An arginine flanked by two isoleucines, offering charge and hydrophobic surface on one short stretch of strand, marks this site on a PemK/MazF family toxin from a type II toxin-antitoxin system of Sphingomonadales. The binder is an antibody Fv, numbered sequentially along each chain. All structures and effects on binding described here are computed, not measured.

Target: MTVFEPGAIVHAPFPHVERAVIVRRPALILATFDTQDTGIGPLAWALMITNAARPAWRGDVLIPDAESIGLLIPSKVRTAKVTTIATGDAIRIGRLDGRVWTEVRSIVLDALDIC

Starting design: VH: EVQLQESGPSLVKPSQTLSLTCSVTGDSITDNAWSWIRKFPGNKLEYMGYIDGDGDTGYHPSLKSRISITRDTSKNQYYLQLNSVTTEDTATYYCARGQLLYWGQGTSVTVSS VL: DIVLTQSPATLSVTPGDSVSLSCRASQSLHDSLHWYQQKSHESPRLLIKYASILSSGIPSRFSGSGSGTDFTLSINSVETEDFGMYFCQQMLGRLPTFGGGTKLEIK

That arginine is the target's Arg92. At the start, the heavy chain engages its strand, from Ile91 to Arg95, while the light chain reaches the target's Val23 and Arg25. Both chains meet the target's Glu67 and Leu72.

What happens in trial 1, with heavy N32I in CDR-H1 and heavy R97S in CDR-H3?

Result: Predicted binding is greatly reduced. Heavy Asn32 hydrogen-bonds to the backbone of target Ile93, and heavy Arg97 to that of Glu67 and Ser68. Isoleucine has no polar group and serine is short, so both links are probably lost, but the mutant cannot be placed reliably.

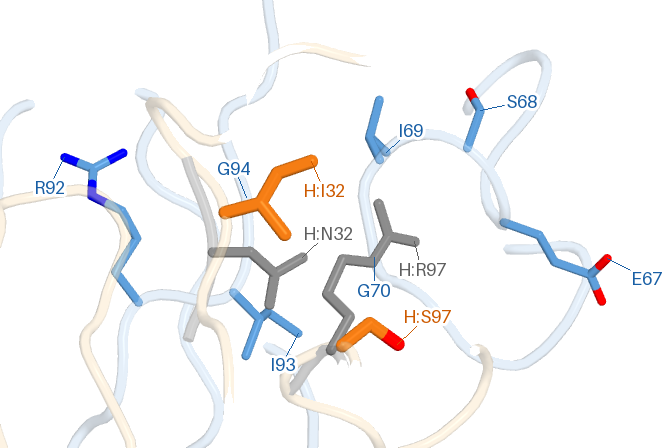
Heavy N32I and R97S near target Ser68 and Ile93, with old side chains gray, new ones orange and target residues blue. Each close-up shows one of several predicted models, with close polar atoms joined by dashes; only those that persist from model to model count as bonds in the text.

How does trial 2 fare, pairing heavy N32Y with light D31E in CDR-L1?

Result: It ranks far lower, and its pose is uncertain. Tyrosine may be too bulky beside target Ile93, or the longer glutamate may misalign the salt bridge that light Asp31 makes with target Arg25.

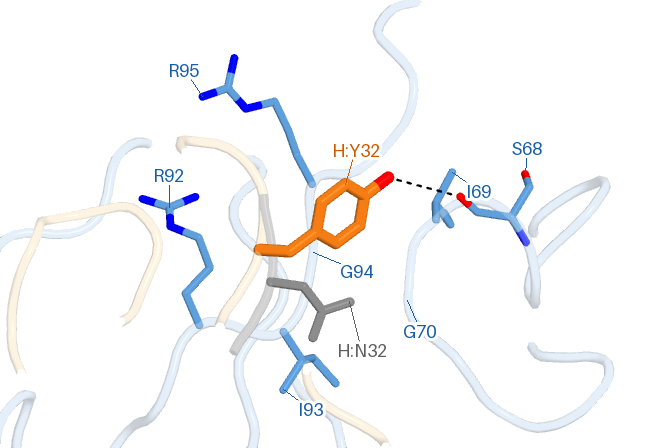
Heavy N32Y near target Arg92, Ile93 and Gly94.

What follows from light L29M in CDR-L1 and light Y50V in CDR-L2, in trial 3?

Result: Predicted affinity decreases sharply. Light Leu29 has no lasting target contact, whereas light Tyr50 rests against target Leu72 and Ile73. Valine would cover less of that hydrophobic patch, though no dependable model confirms this.

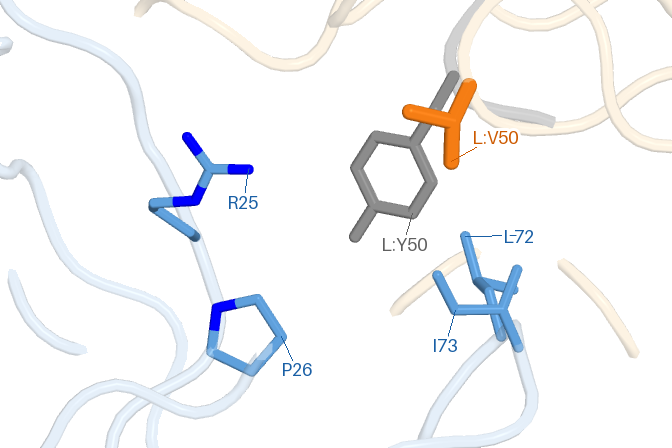
Light Y50V near target Leu72 and Ile73.

Trial 4 makes one mutation, light G93P in CDR-L3. What is its effect?

Result: The design ranks lower, without a trustworthy pose. Glycine only grazes target Arg24, so contacts explain little. Proline may restrict the loop's backbone unfavorably.

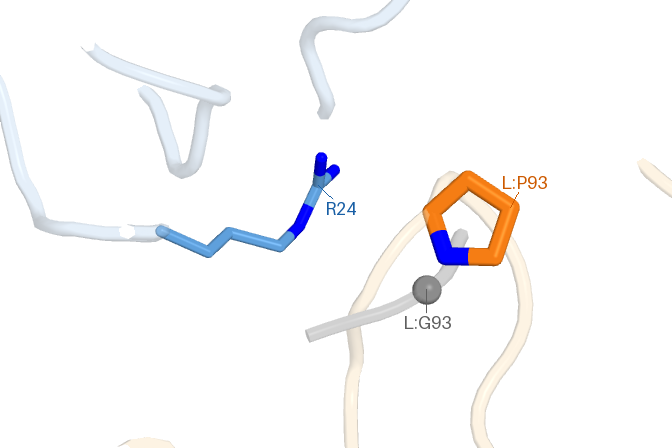
Light G93P near target Arg24.

What about trial 5, combining light D31E with light R94Y in CDR-L3?

Result: Predicted binding is much reduced, and the placement is unclear. The mutations put at risk both the salt bridge to target Arg25 and light Arg94's hydrogen bond to the backbone of target Gly88. Both designs containing D31E fall far, but it is never tested alone.

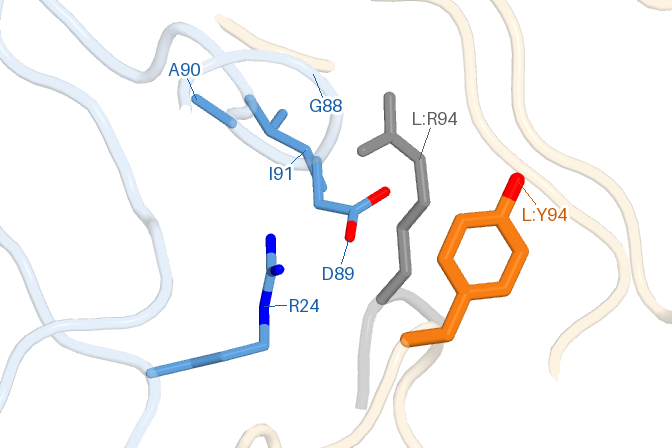
Light R94Y near target Arg24, Gly88 and Ile91.

Where does light L92N, in CDR-L3, leave the design in trial 6?

Result: Predicted affinity increases. Leucine simply lies against target Val23. Asparagine keeps that contact and adds hydrogen bonds to the backbone of target Ile22 and Arg24, suggesting that this strand rewards a similarly sized side chain with a polar tip. This becomes the running best.

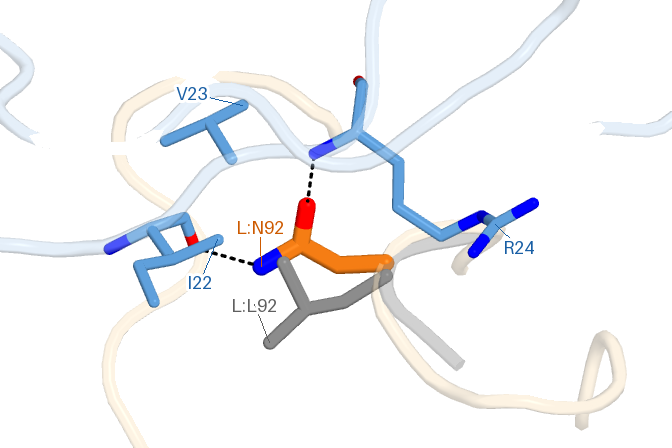
Light L92N beside target Ile22, Val23 and Arg24.

How does heavy L101Q, in CDR-H3, compare with the running best in trial 7?

Result: Predicted binding is essentially unchanged. Leucine leans on target Glu67, while glutamine meets Leu72 and hydrogen-bonds to the backbone of Gly70. Meanwhile, light Asn92 loses its bond to target Ile22, so the changes may cancel. The mutation is not kept.

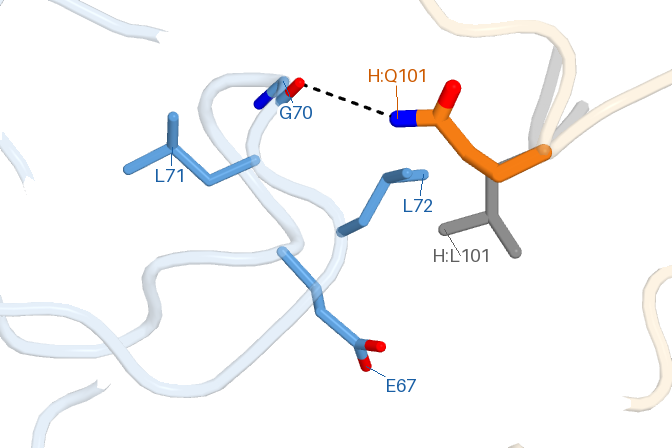
Heavy L101Q near target Glu67, Gly70 and Leu72.

What do heavy N32G and light Y50E do in trial 8?

Result: The design ranks far below the running best. Glycine gives up asparagine's hydrogen bond and close fit with target Ile93. Glutamate still touches target Ile73 but leaves Leu72, and its charge probably suits this hydrophobic patch poorly. Light Asn92's bond to target Ile22 also disappears.

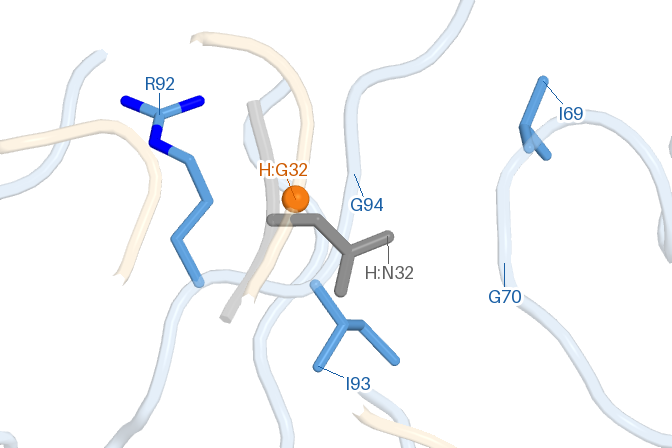
Heavy N32G near target Arg92, Ile93 and Gly94.

Trial 9 joins heavy L101K to light S32G in CDR-L1. How does it rank?

Result: It ranks lower, although lysine turns leucine's contact with target Glu67 into a salt bridge. Glycine loses serine's faint touch on target Val23 and Arg24. These contacts do not explain the decline, and a new charge pair evidently guarantees no gain.

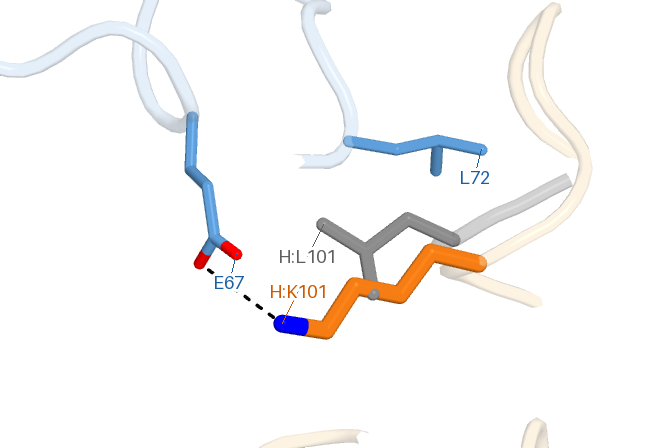
Heavy L101K near target Glu67 and Leu72.

What comes of light S32D and light Y50D in trial 10?

Result: Predicted affinity decreases steeply, and no reliable pose emerges. One aspartate replaces the serine near target Val23 and Arg24, and the other replaces the ring covering Leu72 and Ile73. Every replacement of light Tyr50 accompanies a large drop, which suggests the ring matters, though each has a partner mutation.

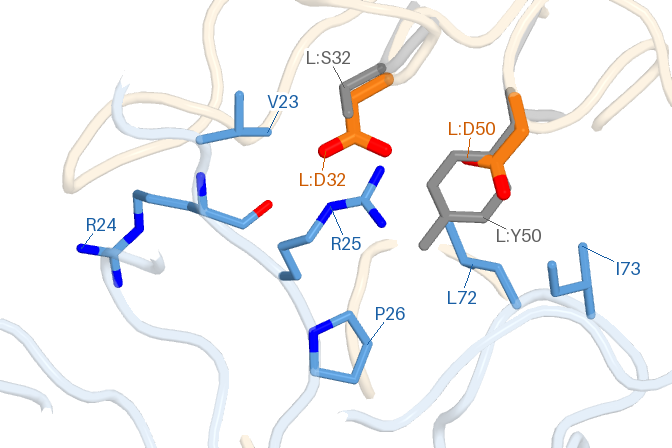
Light Y50D and S32D near target Val23, Arg24, Leu72 and Ile73.

How does trial 11 turn out, with heavy T30N in CDR-H1 and light H30Y in CDR-L1?

Result: It ranks about level with the running best, which stays. Heavy position 30 only brushes target Arg92 either way. Light His30 contacts target Val23 in the running best, and tyrosine extends to His16 and Arg19 too, without evident benefit.

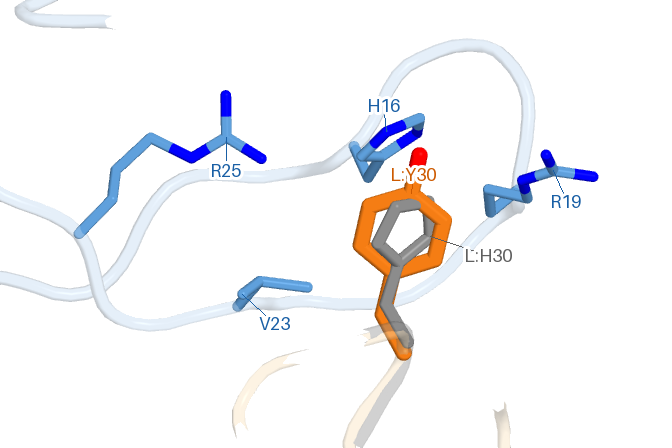
Light H30Y near target His16, Arg19 and Val23.

What is the effect of light K49W, in the framework, with light M91H, in CDR-L3, in trial 12?

Result: Predicted binding is strongly reduced. Tryptophan lies against target Glu67, Leu72, Ile73 and Pro74, but loses lysine's salt bridge to Glu67 and hydrogen bond to the Leu72 backbone. Histidine sits closer to target His11 than methionine does. Elsewhere, the heavy chain gains contact with target Met1 but loses hydrogen bonds to Thr2, Arg92 and Gly94. The added packing apparently cannot repay the lost polar links.

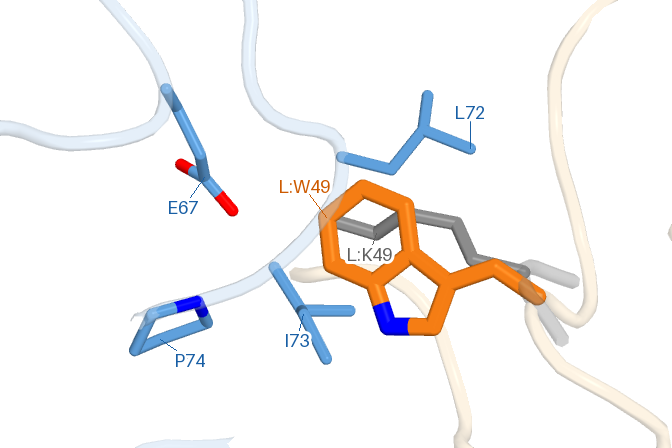
Light K49W near target Glu67, Leu72, Ile73 and Pro74.

What happens when trial 13 combines light G93S and light R94K?

Result: Predicted binding is improved. Serine, like glycine, only skims target Arg24. Light Arg94 has no stable contact in the running best, whereas lysine settles against target Arg24 and Ile91 and hydrogen-bonds to the Gly88 backbone. Its slimmer tip may fit better, though serine could also help shape the loop. Both mutations enter the running best.

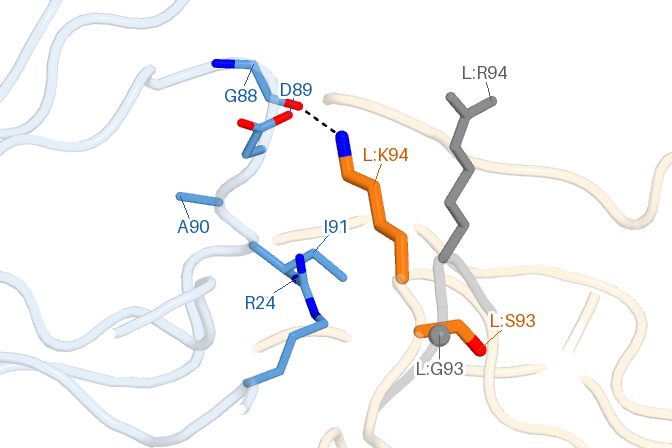
Light R94K and G93S near target Arg24, Gly88 and Ile91.

How do heavy N32I and light N92S fare in trial 14?

Result: Predicted affinity decreases. Isoleucine loses the bond and snug contact with target Ile93, while serine loses Val23 and the bond to the Arg24 backbone. A new salt bridge from heavy Asp31 to target Arg92 does not compensate. Both asparagines seem to offer a useful combination of reach and polarity.

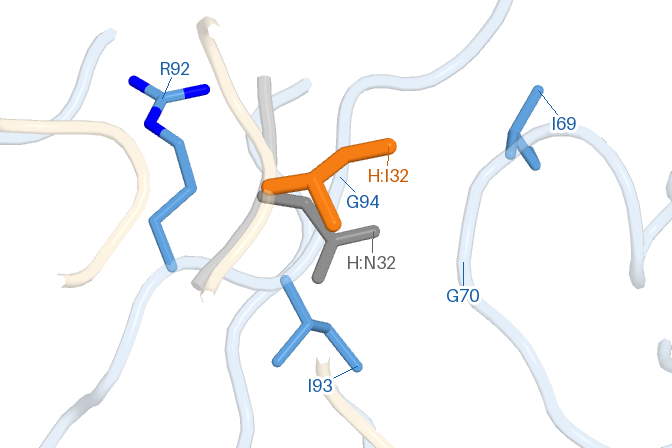
Heavy N32I near target Arg92, Ile93 and Gly94.

What does trial 15 show, with heavy D54S in CDR-H2 and heavy L101H?

Result: The design ranks higher, and both mutations are kept. Serine gives up aspartate's salt bridge with target Arg92, but heavy Asp31 now pairs with that arginine and fits closer to Gly94 and Arg95. Histidine rests against target Leu72, which leucine hardly reaches in the preceding running best. Either the rearranged charges or the fuller packing could explain the gain.

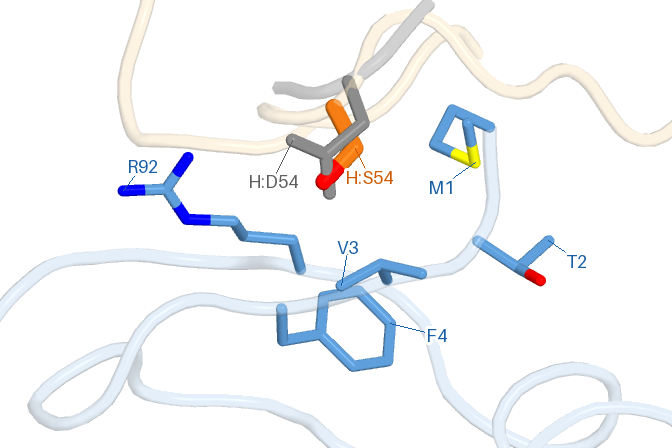
Heavy D54S near target Phe4 and Arg92.

The overall best carries heavy D54S and L101H with light L92N, G93S and R94K. It ranks far above the start, with a confidently predicted interface.

Final design: VH: EVQLQESGPSLVKPSQTLSLTCSVTGDSITDNAWSWIRKFPGNKLEYMGYIDGSGDTGYHPSLKSRISITRDTSKNQYYLQLNSVTTEDTATYYCARGQLHYWGQGTSVTVSS VL: DIVLTQSPATLSVTPGDSVSLSCRASQSLHDSLHWYQQKSHESPRLLIKYASILSSGIPSRFSGSGSGTDFTLSINSVETEDFGMYFCQQMNSKLPTFGGGTKLEIK

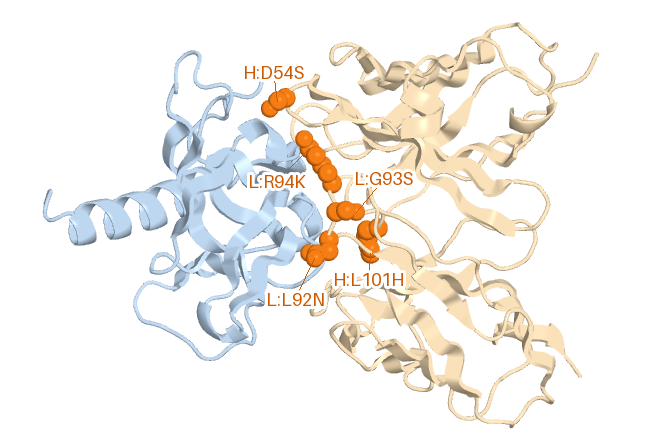
The final complex, with the target pale blue, the binder pale orange and side chains that differ from the start as orange spheres.

For this target, the predictions favor pairing exposed backbone with polar side chains: asparagine at heavy 32 for target Ile93, asparagine at light 92 for Arg24, arginine at heavy 97 for Ser68, and lysine at light 94 for Gly88. The target's Leu72 and Ile73 patch appears to suit rings, with tyrosine at light 50 and histidine at heavy 101. The favored charge pairs join heavy Asp31 to target Arg92 and Arg95, light Asp31 to Arg25, and light Lys49 to Glu67.

The predictions argue against proline at light 93 and, less firmly because the mutations come in pairs, against small or acidic residues at light 50, glutamate at light 31, and trading heavy Asn32 or light Lys49 for side chains that cannot keep their hydrogen bonds.